Mutating a helical minibinder against the methyltransferase RsmD

The starting design was a 64-residue minibinder that laid two helices against a loop-rich patch of its target, the 16S rRNA (guanine(966)-N(2))-methyltransferase RsmD from Chloroflexota. All structures and binding effects described here were computed, and none was measured.

Target sequence: MRVEGGSARGIELKAPRSRSVRPTTSLTRQAVFSMLQNSDCPCDVVLDLFAGSGALGIEALSRGASWADFVDNNRESCAVIKQNLERTGFKDRAAVHCMAANRAVAAMERAYDVVFLDPPYDDPSTGDLLAELAASSRLSPGALLVVSHGDRHPLADSYGTLTLTKKRRYGDSHIFIYRKEEQSG

Starting design: MYAVKQWFQEQLLRLKNEELRERAKAGFRKFARAYNKGGPEERRRYEEAFRRAMDEFFRRAFAA

Backbone model:
């Protein structure tokens, strides 16, 4: 797969050999970043949970994000992310965390403008993680959460201050965008 | 919006001061929200005003 846009456009990314890794298509990445570009989100500080190859976080860096944290509990995936950061030249604007997503949410100290959640295959714990993120201080004002999820385990329209604002189907999966509601006046 | 947002992100990438970065991002969110609610004339006015204000903001931030 290749970086689709920005400063690293066209650079090829390595993929982990893990059988559980779900490939994110070029069409899906293009659609995600089109939705982000049209949003009120500055897309500056990014968290890539279940990062796999790091394609989503690296795409964000290529398109102007100043920092990305990458999380994956698989050691091979974490090594691949580090290699891809070297290949794209983004090593100094990123950190890789080899740990479970829920542990990362508790351990991270940054607030994020964008959080990507692309867990393997319709993970039933995705709703719990959304609720945990909603209750955390990991989300900047107006943050967007971009979630890949299938039909088998429906996600709620809200999780605390997170409200579903967009849902789009791409093949056998959907992209959900939740927005952190800012406290009004 | 694409051109203004891309320019803003390029400026923000150069700015290292965390407090100033957060102020710039807050300004962007206000602009983008107003822009998204406006019609064509309002959108052009909002873009021009935002670009002008942010040019000055970044000029001062980089001079410091």
């Amino acid at each position: 797969m290749r970086v689709e846009g920005g400063s690293a456009r066209g650079i090829e990314l390595k993929a982990p050999r893990s059988r559980s890794v779900r490939p994110t298509t070029s069409l899906t990445r293009q659609a995600v970043f089109s939705m982000l570009q049209n949003s009120d989100c500055p897309c500056d500080v990014v968290l890539d949970l279940f990062a796999g190859s790091g394609a989503l976080g690296i795409e964000a860096l290529s398109r102007g994000a100043s920092w990305a944290d990458f999380v994956d509990n698989n050691r091979e995936s974490c090594a691949v992310i580090k290699q891809n950061l070297e290949r794209t030249g983004f090593k100094d604007r990123a950190a890789v965390h080899c740990m479970a997503a829920n542990r990362a949410v508790a351990a991270m100290e940054r607030a994020y403008d964008v959080v990507f959640l692309d867990p393997p295959y319709d993970d039933p714990s995705t709703g719990d993680l959304l609720a945990e993120l909603a209750a955390s201080s990991r989300l900047s004002p107006g943050a967007l959460l971009v979630v890949s999820h299938g039909d088998r385990h429906p996600l709620a329209d809200s999780y605390g201050t997170l409200t579903l604002t967009k849902k789009r189907r791409y093949g056998d999966s959907h992209i959900f965008i939740y927005r952190k509601e800012e406290q009004s006046g | 919006m694409y051109a203004v947002k891309q320019w803003f992100q390029e400026q923000l990438l150069r700015l290292k001061n965390e407090e100033l970065r957060e102020r710039a991002k807050a300004g962007f969110r206000k602009f983008a929200r107003a822009y998204n609610k406006g019609g064509p004339e309002e959108r052009r006015r909002y873009e021009e005003a935002f670009r002008r204000a942010m040019d000055e903001f970044f000029r001062r931030a980089f001079a410091a």

On the binder's first helix, K5 and Q9 hydrogen-bonded to the target's backbone between L36 and P42, while L12 and L13 rested against target D44, S66 and R93. On the second helix, F28 covered target D40, C41 and P42. Around it, binder R21, K25, R29 and R33 formed salt bridges with the target's acidic D40, D44, D113 and E182. Each round mutated the best design so far, called the template.

Round 1. R21F/R33H replaced two binder arginines: R21 had paired with target D44 and hydrogen-bonded to S66, and R33 had bridged target D40 and E182. The pair was predicted to impair binding severely, and no reliable pose emerged. Phenylalanine is uncharged and histidine mostly so, which probably left those carboxylates without partners. The starting design remained the template.

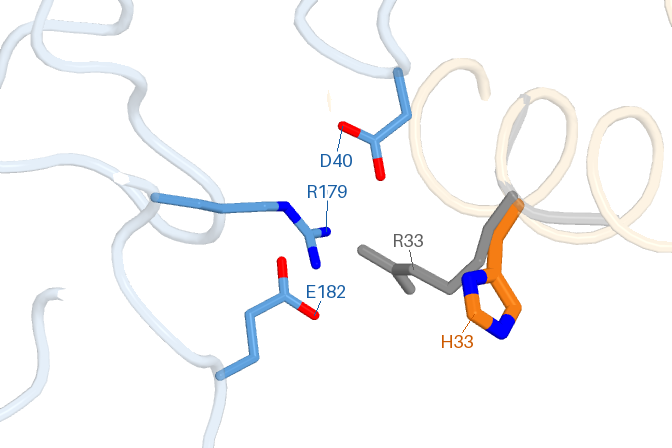
R33H laid onto the starting pose near target D40, R179 and E182, with the old side chain gray, the new one orange and target residues blue. Each close-up shows one of several predicted models, with close polar atoms joined by dashes; the discussion ignores those that don't recur across predictions.

Round 2. F28L/N36R changed the binder's ring over target D40, C41 and P42, along with an asparagine that only grazed target N38 through D40. The variant was expected to be a much weaker binder and was dropped. L28 reached only P42, and R36 merely brushed D40. The binder also lost its K5 hydrogen bond to target Q37 and its R29 and R33 salt bridges to E182 and D40, respectively. A smaller side chain at 28 may have seated the helix less well.

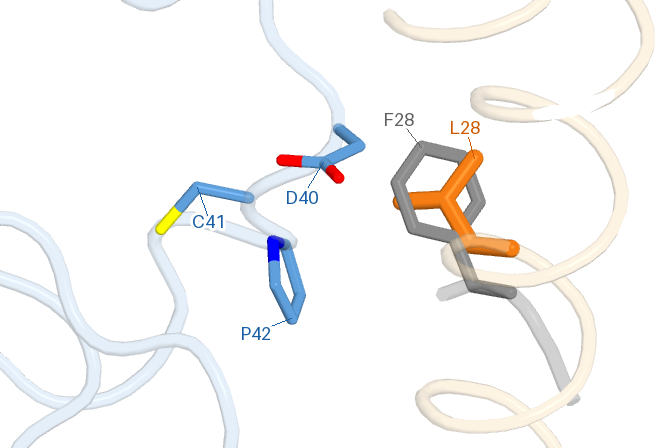
F28L beside target D40, C41 and P42.

Round 3. K25F/R29F put aromatic rings in place of two basic binder residues. K25 had paired with target D44 and D113, R29 with E182, and both had leaned on P42. These mutations were expected to hurt badly and were not kept. The complex could not be placed with confidence. Rings can cover a proline, but they presumably could not make up for the lost charge pairing.

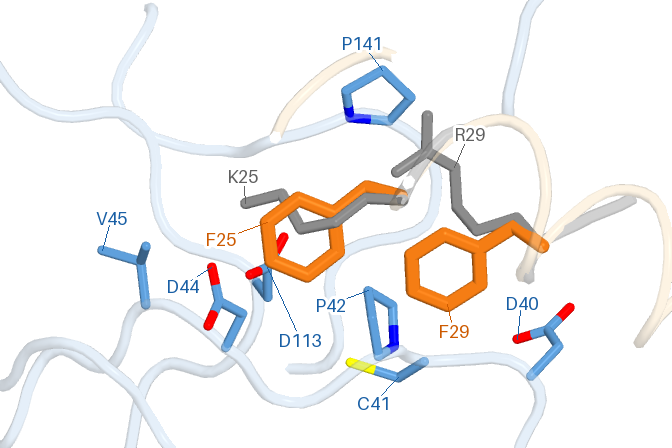
K25F/R29F laid onto the starting pose among target D40, P42, D44, D113 and P141.

Round 4. R29K/A32T altered the binder arginine lying over target P42 and P141 and paired with E182, plus the alanine against target D40. Binding was predicted to weaken sharply, with no dependable pose, so the template stood. Lysine keeps the charge but has less reach, and branched threonine could crowd D40 or strain the helix. Either might have been responsible.

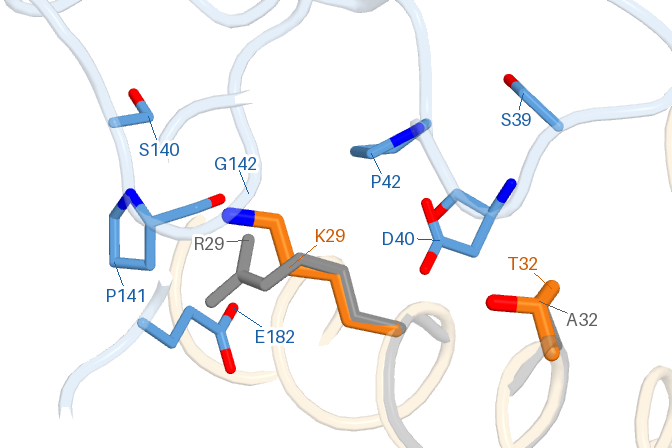
R29K/A32T laid onto the starting pose near target D40, P42, P141 and E182.

Round 5. L12M/L13I exchanged two leucines on the binder's first helix, L12 against target D44 and L13 against target S66 and R93. This was predicted to improve binding, and the variant became the template. Both new residues kept those contacts and gained backbone hydrogen bonds to S66, although binder R21 gave up its bond to S66 and binder K5 its bond to Q37. The reshaped side chains may have let this end of the helix settle closer to the target.

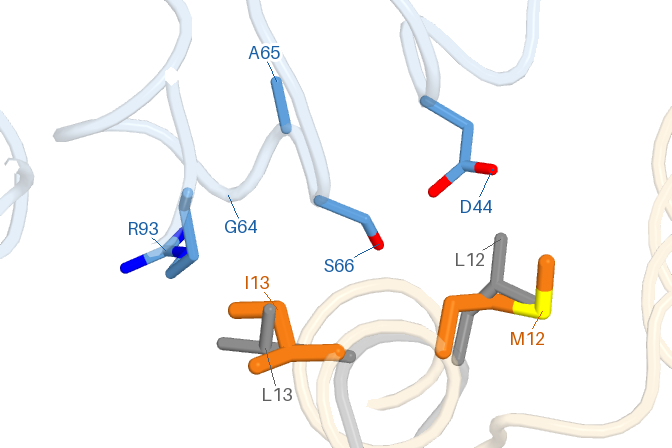
L12M/L13I against target D44, S66 and R93.

Round 6. M1V/R29G changed the binder's first residue, which skimmed target Q37 and S39, and R29, which in the new template lay across target P42 and P141. The result was expected to be a far weaker binder and was set aside. No convincing pose was found. Glycine leaves nothing to cover the prolines and tends to loosen a helix, making it the likelier cause.

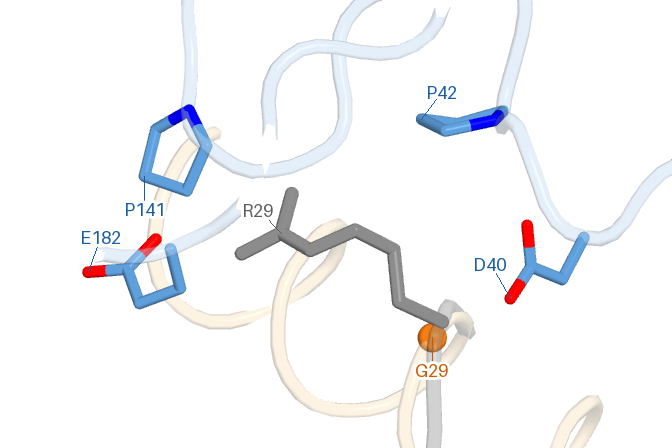
R29G near target D40, P42, P141 and E182.

Round 7. Q9Y/R29H replaced the binder glutamine that hydrogen-bonded to the backbone of target P42 and touched G64, together with the arginine over target P42 and P141. Together they were predicted to impair binding greatly, and the template was unchanged. The pose was too uncertain to read. Tyrosine may have been too bulky for the glutamine's place, and histidine lacks arginine's length and dependable charge.

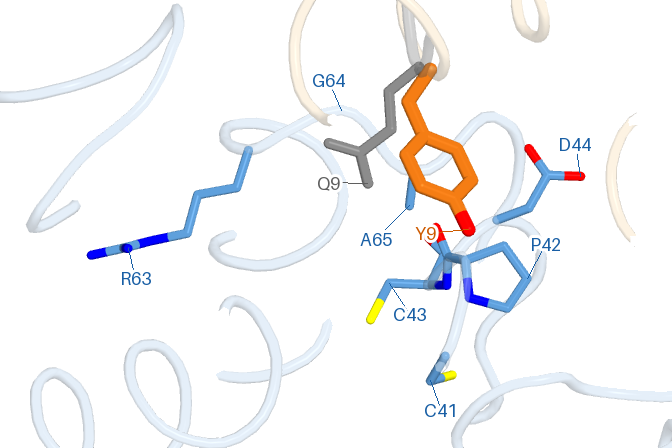
Q9Y laid onto the template's pose near target P42, R63 and G64.

Round 8. R29K/R33Q changed binder R29, over the same target prolines, and R33, which bridged target D40 and E182. The combination was expected to hurt and was not adopted. K29 stayed on P42 and hydrogen-bonded to the backbone of P141. Q33 hydrogen-bonded to D40 but formed no salt bridge, and binder N36 lost its bond to target N38. Losing the charge at 33 plausibly accounted for the decline. Since lysine at 29 allowed a pose here, A32T became more suspect in round 4, though the templates differed.

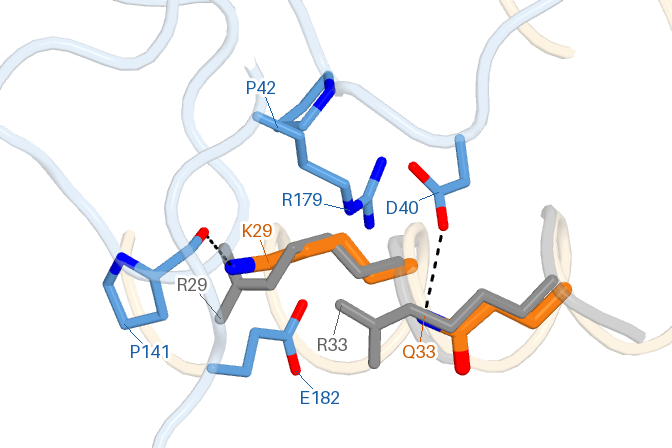
R29K/R33Q near target D40, P42, P141 and E182.

Round 9. K5P/A32G replaced the binder lysine that hydrogen-bonded to the backbone of target L36 and C41, and the alanine touching target D40. The variant was predicted to weaken binding drastically and was discarded. It had no trustworthy pose. Proline cannot donate the lysine's hydrogen bonds, and both new residues are poor helix formers, so the binder's fold may have suffered too.

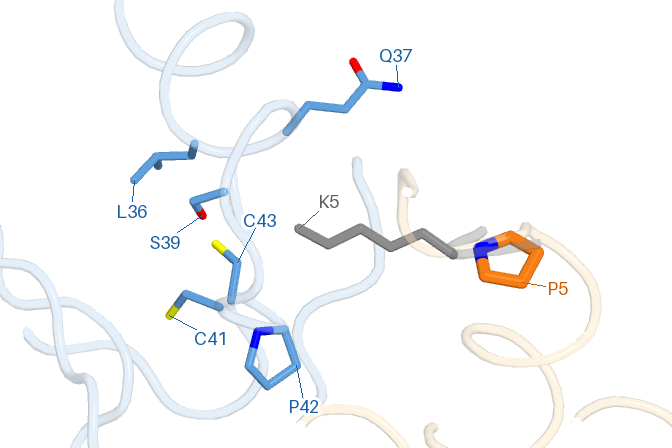
K5P near target L36, Q37, S39 and C41.

Round 10. M1E/I13M altered the binder's lightly engaged first residue and the isoleucine that sat against target S66 and R93, its backbone bonded to S66. This pair was expected to hurt a great deal and was not carried forward. With no reliable pose, the cause stayed unclear. Glutamate brought negative charge toward an acidic surface, and flexible methionine may have filled position 13 less snugly than leucine or isoleucine.

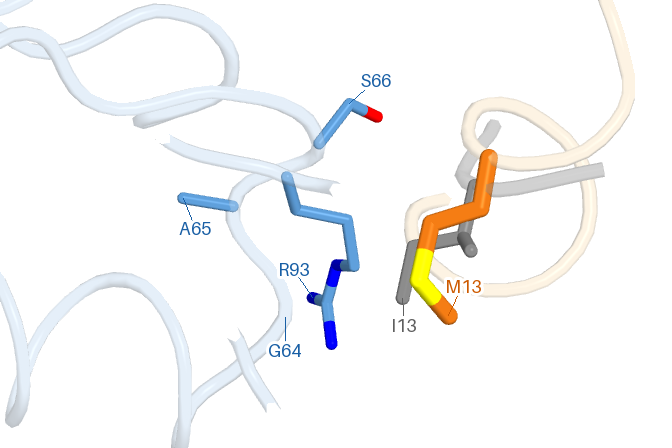
I13M beside target G64, A65, S66 and R93.

Round 11. R21Q/N36A changed binder R21, paired with target D44, and binder N36, hydrogen-bonded to the backbone of target N38. Binding was predicted to be heavily impaired, leaving the template in place. The variant found no credible pose. Glutamine cannot form a salt bridge and alanine has no hydrogen-bonding side chain, so the second helix probably lost a hold at each end.

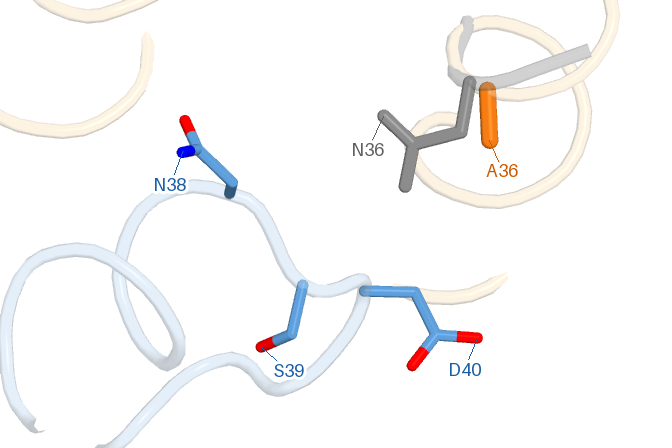
N36A laid onto the template's pose near target N38, S39 and D40.

Round 12. F28G/R33A cut back the binder's ring on target C41 and P42 and its arginine between target D40 and E182. A much weaker binder was expected, and the mutations were dropped. No pose could be assigned with confidence. Removing both a nonpolar surface and a charge probably stripped too much from the second helix, in keeping with rounds 2 and 8.

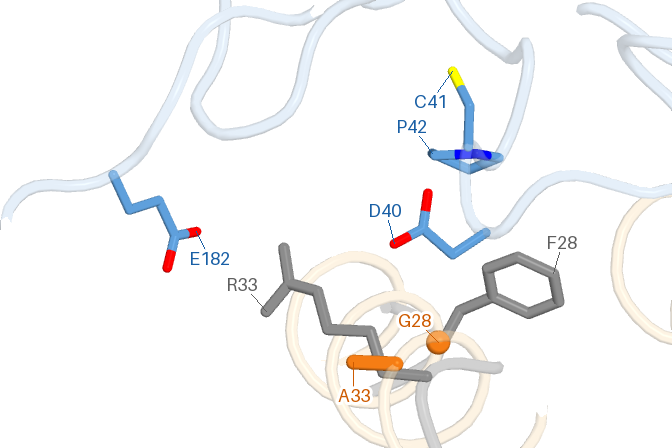
F28G/R33A near target D40, C41, P42 and E182.

Round 13. Y2F/K5R changed the binder tyrosine resting on target Q37 and the lysine that touched target P42 and bonded to the backbone of L36 and C41. The pair was predicted to strengthen binding and was carried into the template. F2 only brushed Q37, while R5 lay against that residue and hydrogen-bonded to the backbone of Q37, S39 and C41. Arginine's broad guanidinium group likely suited this run of carbonyls, although neither mutation was tried alone.

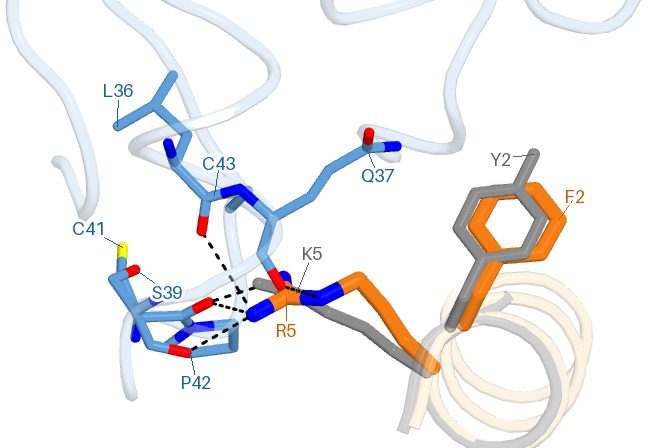
Y2F/K5R beside target L36, Q37, S39 and C41.

Round 14. F2L/R5K replaced the binder phenylalanine grazing target Q37 and the arginine bonded to the backbone of target Q37, S39 and C41. The variant was expected to be a weaker binder, so the template kept F2 and R5. L2 made firmer contact with Q37, and K5 touched P42 and bonded to the backbone of L36, S39 and C41. Lysine thus still served as a donor, but arginine's shape may have fitted the loop better.

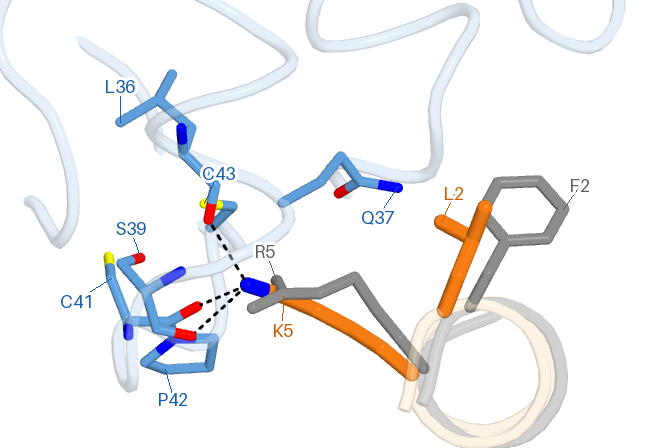
F2L/R5K beside target L36, Q37, S39, C41 and P42.

Round 15. F2T/R5I put branched residues at the same binder positions, previously beside target Q37 and bonded to the adjoining loop. They were predicted to impair binding severely and were rejected. Neither kept a lasting contact with the target. Binder Q9 switched its hydrogen bond from target P42 to R63, M12 left D44, and I13 lost its backbone bond to S66. Without a side-chain donor at position 5, the first helix apparently shifted.

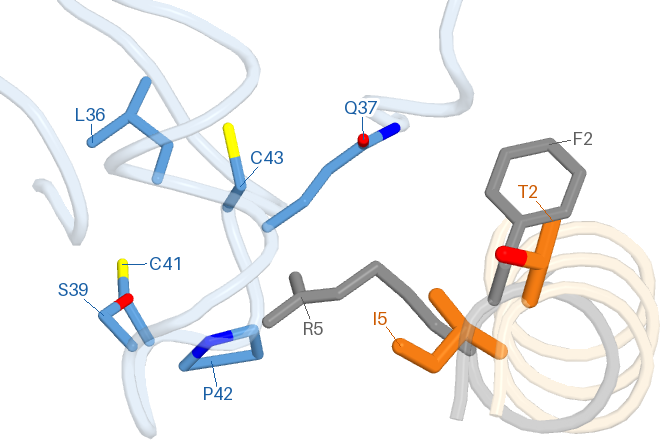
F2T/R5I near target Q37, S39, C41 and P42.

Round 16. F2Y/F8M changed two binder phenylalanines at the fringe of the interface, F2 near target Q37 and F8 near target P42. These mutations were expected to hurt, and the template was retained. Y2 rested on Q37 again, while M8 made no consistent target contact. Binder R21 regained its bond to target S66, and F28 reached D40. The contacts did not explain the decline; F8 may have helped support the binder's own fold.

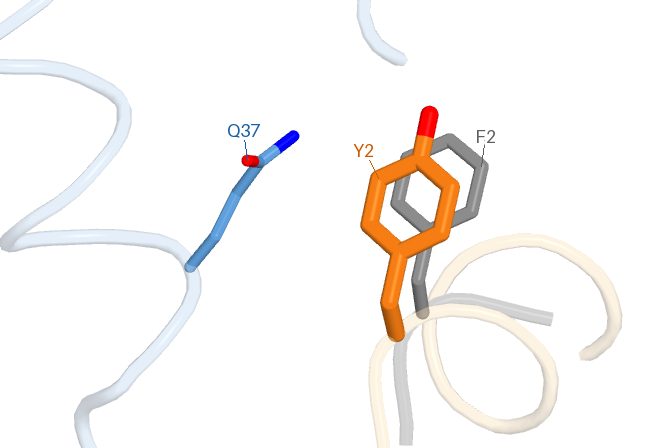
F2Y beside target Q37.

Round 17. M1R/R5Y replaced the binder methionine that brushed target S39 and the arginine bonded to the backbone of target Q37, S39 and C41. Binding was predicted to weaken greatly, and the variant was not kept. R1 only skimmed Q37 and N38, and Y5 only skimmed C41 through C43. Binder R29 traded its salt bridge with target E182 for a hydrogen bond to the backbone of P141. Tyrosine's rigid ring and lone hydroxyl probably could not reproduce arginine's grip on the loop.

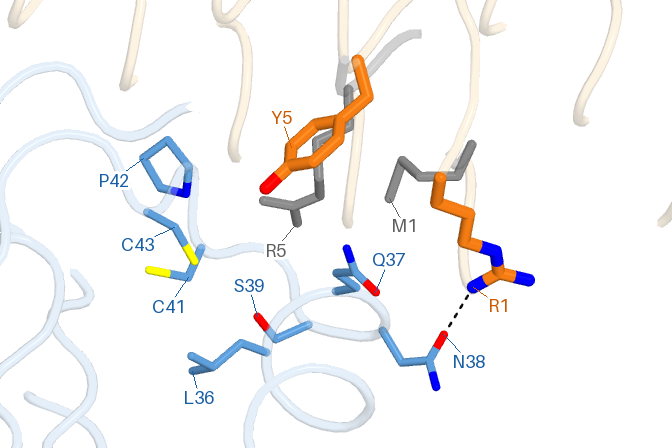
M1R/R5Y near target Q37, N38, S39, C41 and P42.

The best design overall came from round 13 and carried Y2F/K5R/L12M/L13I. It had a confidently modelled interface and was expected to be a much stronger binder than the starting design.

Final design: MFAVRQWFQEQMIRLKNEELRERAKAGFRKFARAYNKGGPEERRRYEEAFRRAMDEFFRRAFAA

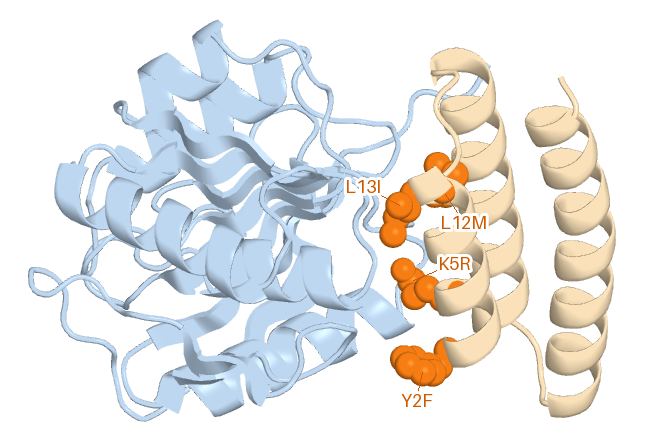
The final complex, with the target pale blue, the binder pale orange and the side chains that differ from the start as orange spheres.

Because mutations always came in pairs, the preferences at single positions remain inferences. On the binder's first helix, the predictions favored a long, positive hydrogen-bond donor at 5, preferably arginine, facing the backbone of target Q37, S39 and C41. They also favored glutamine at 9 for the backbone of target P42, and methionine and isoleucine at 12 and 13 against target D44, S66 and R93. The best design had phenylalanine at 2 and 8, though both made little contact.

On the second helix, the predictions favored an aromatic ring at 28 over target C41 and P42, a small alanine at 32 against D40, and asparagine at 36 for the backbone of N38. Around these, the target's acidic surface called for long basic side chains: binder R21 and K25 for D44 and D113, and binder R29 and R33 for E182 and D40. Variants that neutralized those charges, shrank F28, put glycine or proline into the helices, or placed isoleucine or tyrosine at 5 were all predicted to weaken binding.